The surface this nanobody covers is a patch of loops, strands and helices on a JetD domain-containing protein of the Wadjet anti-phage system, from Gammaproteobacteria. All structures and binding effects described here are computed, not measured.

The target sequence, possibly one domain of the protein, is: MLPFKRIRLTTSELAETSLPGSRLLVVENEQCVHLLPETLPDTLAVLGAGLDLQWLASAHLAGKQIAYWGDMDTWGLLMLARARHHQPAVEALLMDRELFDQHSLGSAVVEPAKAQELAPEGLMTDEADFYRYLLAQERGRLEQEYLPRRQVEQAISKWFGESVAPAHPERTA

The starting nanobody is: EVQLVESGGGVVQPGGSLRLSCVASRITSSSYNMAWYRQTPGNQRDWLATISEGSPPSYADSVKGRFTVSRDNAKNTVYLQMNSLRPEDTALYYCRDLKRKYWGQGTLVTVSS

The two are predicted to dock like this:
């Protein structure tokens, strides 16, 4: 366990260090630290990942449950695809069309520059459809920090995922 | 509601083979993006393999060349073929729906002589 709640590391240090916990949450924007739950059981959050995601290929990450959370825009989805190129275990978190549409009228802005015309390789079908949808939007950027804290907490809890499919009721009336 | 049901676990000798199945019920045209994990007592769940649309299957180094993931879309089923099994493969094996974030209940594989 690290001696501090927050520590600044280079991507080289990340690649060479055995990180604690069974779960890794990669957050694109460092400013989103205030949206994270105060405690993340058995989870390390890495914020401010930037464009250098090659450290995700490190053997020290073997077996971990890994999620990526970035802005809902074409660049964020490109970085999700890049993360999966380095680490196939990566799941998307808080990056889907239904969530975008819930907040787009109030909080979406113009994406200053689109990433690329074609949906990146490595996206799942629904994510590639979302990429194409964002390309078509005048206001195709929803920044992570505009999501409500409760919604972020609920998504992280669901990602932890102790639940199985709901059991059938077995009690008699 | 979605239900994931793993099956095909059992007791097998070292060097043996098993085929696990994961059936998703109540899914019509949803994503078939699924992953396999396993968990040993006192340890966390370990990622083993992912099968998705648009990419070749991916595997953890610990199982490459021994395990194969495949899919039968008509049956809404994902398979994990496990060959050359070792005692350290003894675990509870789970499938996971990557879009909906569901886990199955698991199927037990025991590799012992």
């Amino acid at each position: 366990m690290l001696p501090f709640k927050r520590i600044r590391l280079t991507t080289s240090e990340l690649a060479e260090t055995s990180l604690p916990g069974s779960r890794l949450l990669v957050v694109e924007n460092e400013q989103c630290v205030h949206l994270l739950p105060e405690t993340l059981p058995d989870t390390l959050a890495v914020l401010g990942a930037g464009l250098d995601l090659q450290w995700l290929a490190s053997a020290h990450l073997a077996g971990k449950q890994i999620a990526y959370w970035g802005d809902m825009d074409t660049w964020g989805l490109l970085m999700l695809a890049r993360a999966r190129h380095h680490q196939p275990a990566v799941e998307a978190l808080l990056m889907d069309r239904e969530l975008f549409d819930q907040h787009s009228l109030g909080s979406a802005v113009v994406e200053p520059a689109k990433a690329q015309e074609l949906a990146p390789e490595g996206l799942m079908t629904d994510e590639a459809d979302f990429y194409r949808y964002l390309l078509a939007q005048e206001r195709g950027r929803l920044e992570q920090e505009y999501l409500p804290r409760r919604q972020v907490e609920q998504a992280i809890s669901k990602w932890f995922g102790e639940s199985v499919a709901p059991a059938h009721p077995e009690r008699t009336a | 509601e979605v239900q994931l049901v793993e099956s095909g676990g059992g007791v097998v000798q070292p060097g043996g083979s098993l085929r696990l199945s994961c059936v998703a019920s109540r899914i019509t045209s949803s994503s078939y993006n699924m992953a396999w994990y396993r968990q040993t007592p006192g340890n966390q769940r370990d990622w083993l393999a992912t099968i998705s649309e648009g990419s070749p299957p991916s595997y953890a180094d610990s199982v490459k060349g021994r395990f194969t993931v495949s899919r039968d879309n008509a049956k809404n089923t994902v398979y994990l073929q496990m060959n050359s099994l070792r005692p350290e493969d003894t675990a509870l094996y789970y499938c996971r729906d990557l879009k909906r974030k569901y886990w199955g209940q698991g199927t037990l594989v025991t590799v012992s002589s």

Numbering runs sequentially along each chain, not by an antibody scheme. Every mutation is made in the binder, on the best design so far, called the template. At the start, the binder's CDR2 lies by target M124 and T125, its CDR3 reaches E91, D126 and K158, and its framework rests against G63, P88 and A89.

Assume L98→E is introduced in CDR3. Is binding predicted to drop? Yes, sharply. L98 lies against target E91 and M124, and a glutamate here would trade hydrophobic contact for a negative charge beside another. That is a plausible cause, though the design cannot be placed reliably on the target.

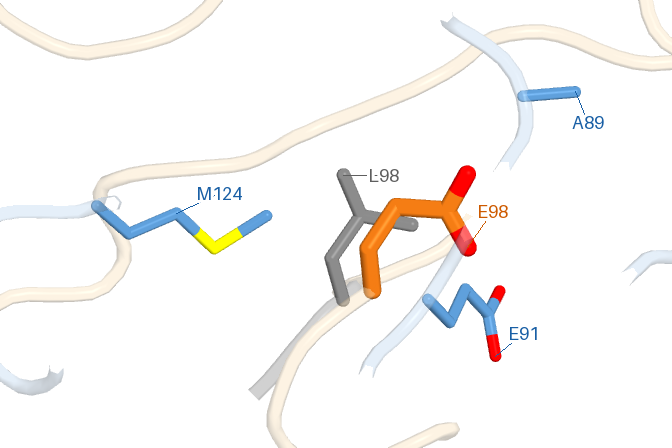
L98→E on the template's pose near target A89, E91 and M124, with the old side chain gray, the new one orange and target residues blue, as in all close-ups. The close-ups each come from a single predicted structure, whose polar contacts are dashed; the discussion ignores those that don't recur across predictions.

Are N33→F, S58→L and R96→L together likely to strengthen binding? No, they probably weaken it greatly. In the template, N33 in CDR1 meets target M124, S58 in CDR2 meets P88, and R96 in CDR3 forms a salt bridge with E91. Leucine cannot keep that bridge, but with no dependable model of the complex, no single mutation can be blamed.

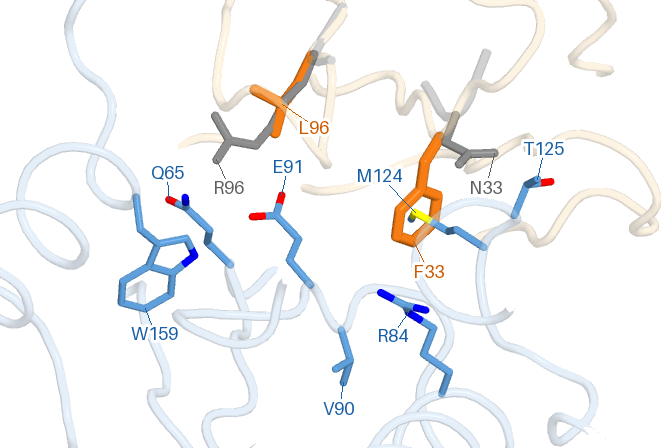
N33→F and R96→L on the template's pose, with target R84, E91, M124 and W159.

How is the favourability of binding affected by S55→L, R96→S and L98→Y? It is predicted to fall steeply. S55 in CDR2 only grazes target G122, whereas R96 and L98 both engage E91. The new pose is uncertain, but removing a positive charge and enlarging its neighbour may disrupt the fit around that glutamate.

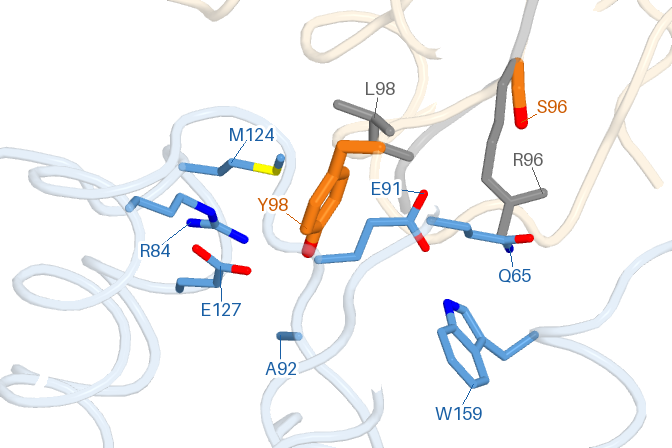
L98→Y and R96→S on the template's pose, with target Q65, E91 and M124.

True or false: would E53→D in CDR2 boost affinity? True, predicted affinity rises greatly, and this design becomes the template. E53 touches and hydrogen-bonds to target T125. D53 does both and adds a bond to that residue's backbone, suggesting that the shorter side chain suits the spacing. The pose also shifts: binder Y37 meets target Q65, while binder W103 loses its bond to G161.

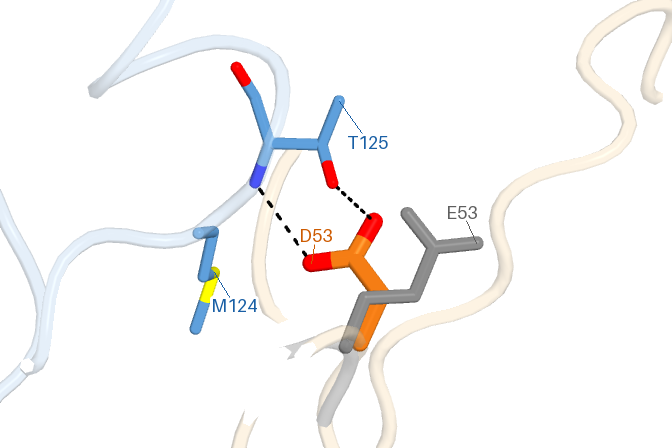
E53→D beside target M124 and T125.

Do S52→W, S58→Q and L98→N leave the target bound more firmly than the template does? No, far less firmly, by prediction. S52 in CDR2 and L98 both contact target M124, and S58 contacts P88. Tryptophan may crowd the methionine while asparagine offers it less hydrophobic surface, but no trustworthy pose emerges to check either idea.

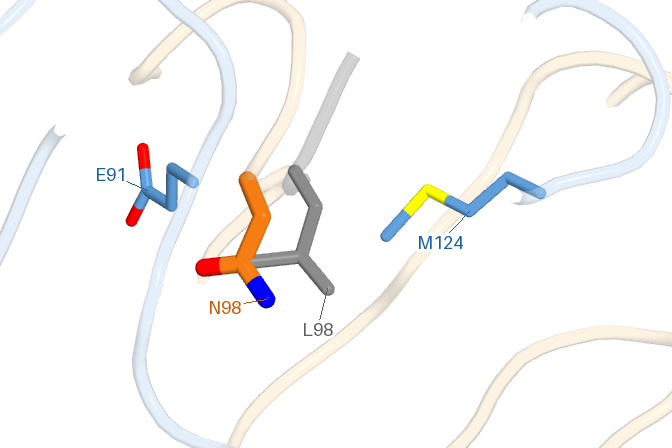
L98→N on the template's pose, beside target E91 and M124.

Suppose CDR3 receives R96→K, K99→Y and K101→A. Is binding predicted to drop? Yes, by a lot. In the template, R96 and K101 form salt bridges with target E91, and K99 forms one with D126. Of these positions only 96 stays positive, which probably suits the acidic surface poorly. The new contacts cannot be modelled with confidence.

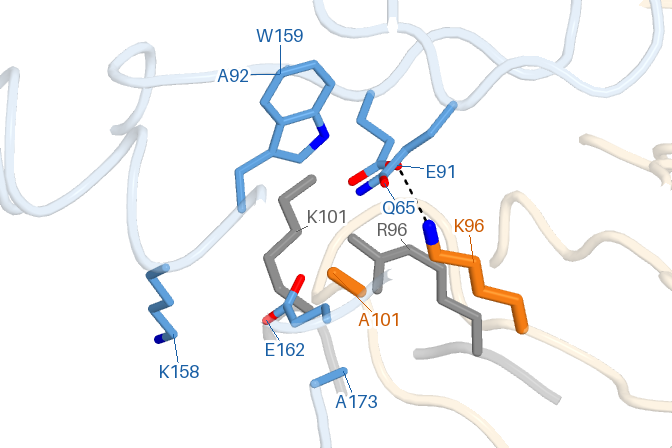
K101→A and R96→K, with target E91, A92, K158 and W159.

Is the combination of S55→N, L98→V and R100→I likely to strengthen binding? No, it probably weakens it severely. S55 and CDR3's R100 only brush target G122 and K158, respectively, so L98 has the most contact to lose. Valine may be too short to replace it, although the mutations are not separated and the pose is unresolved.

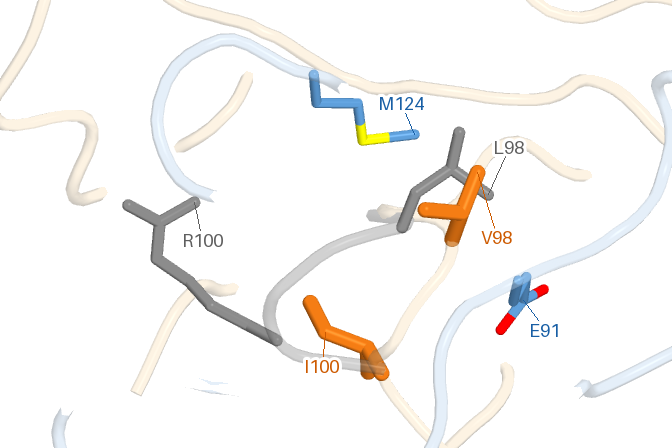
L98→V and R100→I on the template's pose, with target E91 and M124.

What does S55→M do to the favourability of binding? It is predicted to stay about level, so the template is unchanged. Where serine hardly reaches target G122, the long, flexible methionine lies across R84, G122, L123 and M124. Meanwhile, binder D53 exchanges its hydrogen bonds to T125 for one between backbones, and binder W47 loses some contact with G63. Gains and losses may cancel.

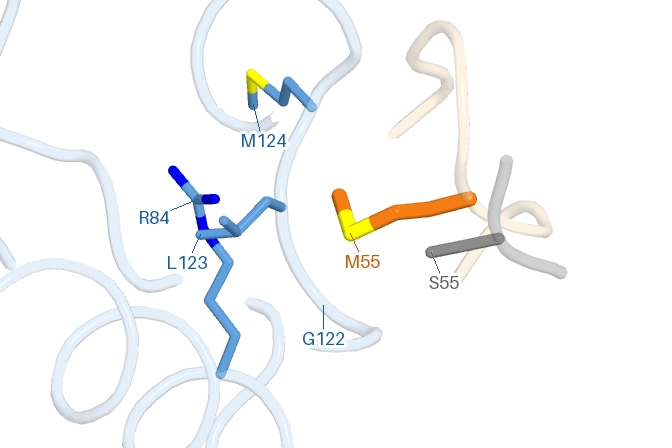
S55→M with target R84, G122, L123 and M124.

True or false: would S30→R, S55→M and K101→F raise affinity? True, predicted affinity goes up, and all three enter the template. Position 30 in CDR1 makes no steady contact before or after, and M55 covers target R84, G122 and L123. F101 gives up lysine's salt bridge to E91 and hydrogen bond to A92, and settles against L93, K158 and W159, whose hydrophobic parts suit an aromatic ring. Binder K99 also gains a salt bridge to E127. Since S55→M alone is neutral, the ring is an appealing explanation, but it is not tested separately.

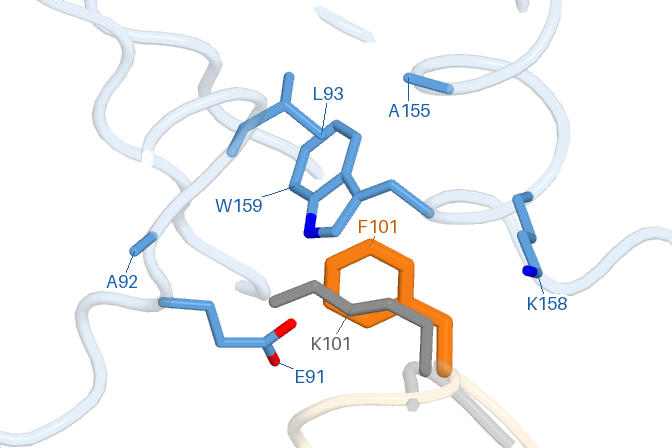
K101→F with target E91, L93, K158 and W159.

Does D53→N hold the target more firmly than the template does? No, the predicted hold is weaker. Both residues hydrogen-bond to target T125 through their backbone, so the local contacts do not explain the loss. Elsewhere, binder K99 loses its salt bridges to D126 and E127, though binder Y37 gains a bond to E91. Aspartate may help position the loops indirectly.

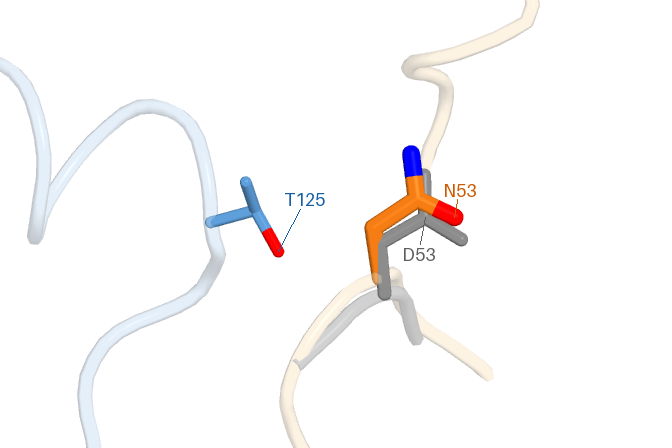
D53→N beside target T125.

Assume S52→L is introduced. Is binding predicted to drop? No, it is predicted to rise, giving a new template. Both residues touch target M124, but leucine offers a more hydrophobic partner. The pose shifts too, so the benefit may not be local: binder T50 meets P88, R96 meets Q65, and the framework's hydrogen bond to G63 passes from W47 to R45.

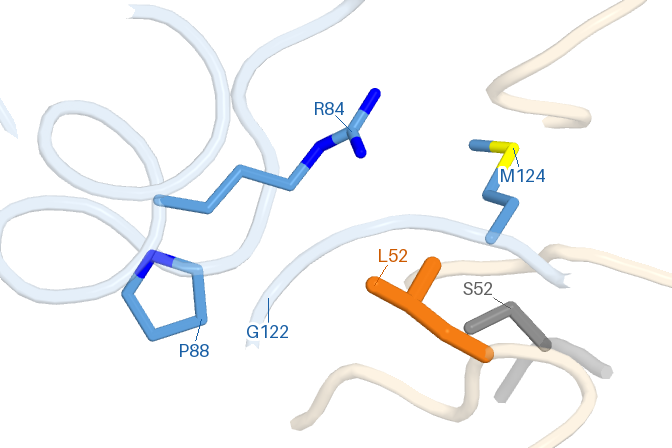
S52→L with target R84, P88, G122 and M124.

Are S31→N, N33→F and L52→S likely to strengthen binding? Yes, likely, and this design takes over as the template. N31 in CDR1 hydrogen-bonds to the backbone of target D126, where serine had no steady contact. F33 extends asparagine's contact with M124 to R84 and A89, while the restored S52 only skims M124. In the shifted pose, the ring may take over leucine's hydrophobic role, though credit belongs to the set. Evidently the earlier loss with N33→F does not rule out phenylalanine here.

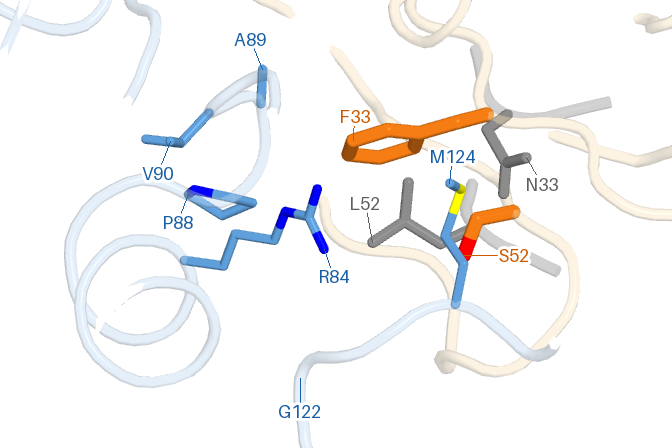
N33→F and L52→S with target R84, P88, A89 and M124.

How does L98→F affect the favourability of binding? It is predicted to go down. Phenylalanine touches target A89 and E91 just as leucine does, but the pose moves. Binder F33 loses A89, and T50 loses both P88 and A89, although W47 gains A89. The larger ring seems to displace its neighbours from this loop.

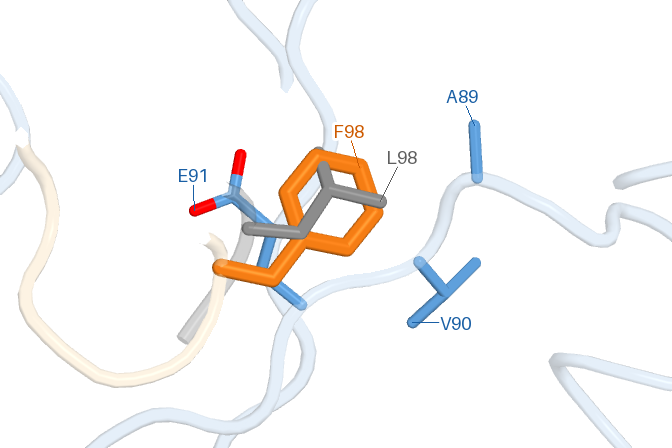
L98→F with target A89, V90 and E91.

True or false: would G54→T, R96→S and R100→D boost affinity? False; predicted affinity falls a long way. G54 in CDR2 sits lightly against target L123, M124 and T125, while R100 is at the edge of K158. R96 touches Q65 and pairs with E91. Losing that pairing and making CDR3 more negative could both hurt, but the model gives no reliable placement.

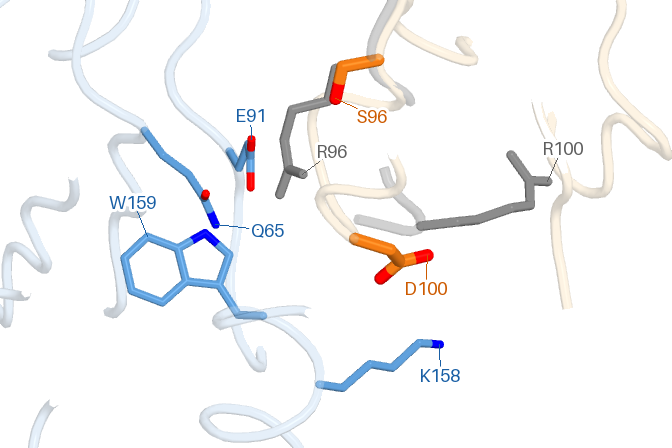
R96→S and R100→D on the template's pose, with target Q65, E91, K158 and W159.

With D53→E, M55→S and L98→K, is the target bound more firmly? No, much less firmly in the prediction. K98 keeps leucine's partners and adds a salt bridge to target E91 and a hydrogen bond to A89. However, S55 gives up methionine's contacts from R84 to M124, E53 still bonds to T125 but loses the link between backbones, and binder T50 leaves P88 and A89 as the pose shifts. An attractive new salt bridge does not guarantee a better design.

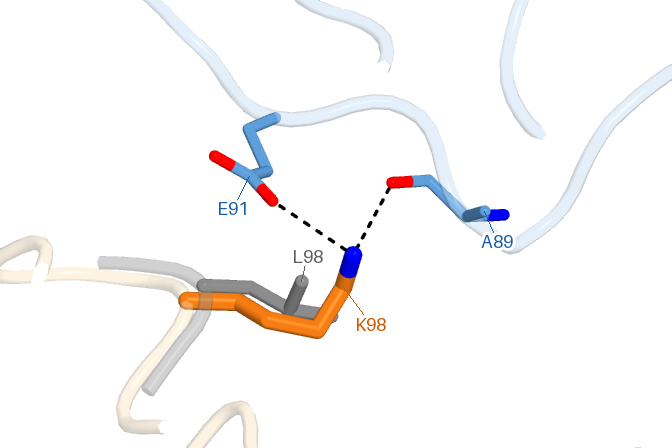
L98→K with target A89 and E91.

Suppose G54→Y, S58→T and L98→I are introduced. Is binding predicted to drop? Yes, substantially. Y54 lies against target G122, L123 and M124, where glycine made only slight contact, and T58 keeps P88. I98 retains E91 but loses A89. The pose shifts, binder D53 loses its backbone bond to T125, and T50 leaves P88 and A89. Replacing a flexible glycine may distort CDR2, though isoleucine's different branching could also matter.

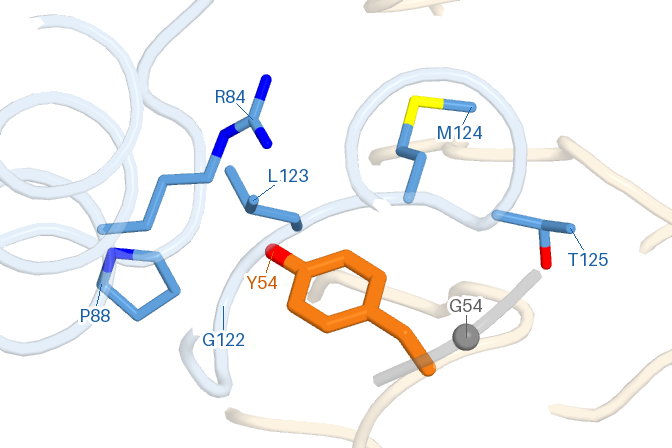
G54→Y with target G122, L123, M124 and T125.

The best design overall carries S30→R, S31→N, N33→F, E53→D, S55→M and K101→F. It is predicted to bind far better than the start, with a confidently modelled interface.

Its sequence is: EVQLVESGGGVVQPGGSLRLSCVASRITSRNYFMAWYRQTPGNQRDWLATISDGMPPSYADSVKGRFTVSRDNAKNTVYLQMNSLRPEDTALYYCRDLKRFYWGQGTLVTVSS

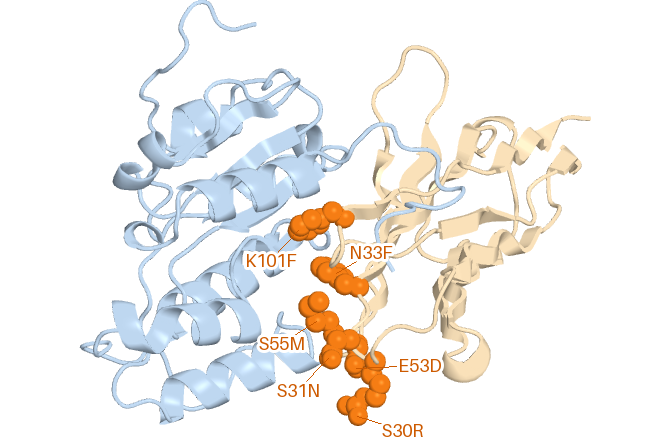
The final complex, with the target pale blue, the binder pale orange and side chains that differ from the start as orange spheres.

The predictions favour a binder that combines hydrophobic cover with well-placed polar groups. Binder F33 and M55 cover target R84 and M124, while W47, T50 and S58 gather around P88. An aromatic ring at binder position 101 fits against L93, K158 and W159, although, like F33, it is supported only in combination. Aspartate at 53 is preferred to glutamate or asparagine beside T125, and N31 reaches the backbone of D126. Positive R96 and K99 answer the target's acidic E91 and D126, with L98 fitting against A89 and E91.

The predictions argue most directly against an acid or a bulky ring at binder position 98, and no design that replaces that leucine improves. Designs that replace R96 or G54 also fare badly, though always alongside other mutations. Extra contacts at one position appear to be worth little if they pull the binder away from the target's P88 and A89 or disturb its hold on T125.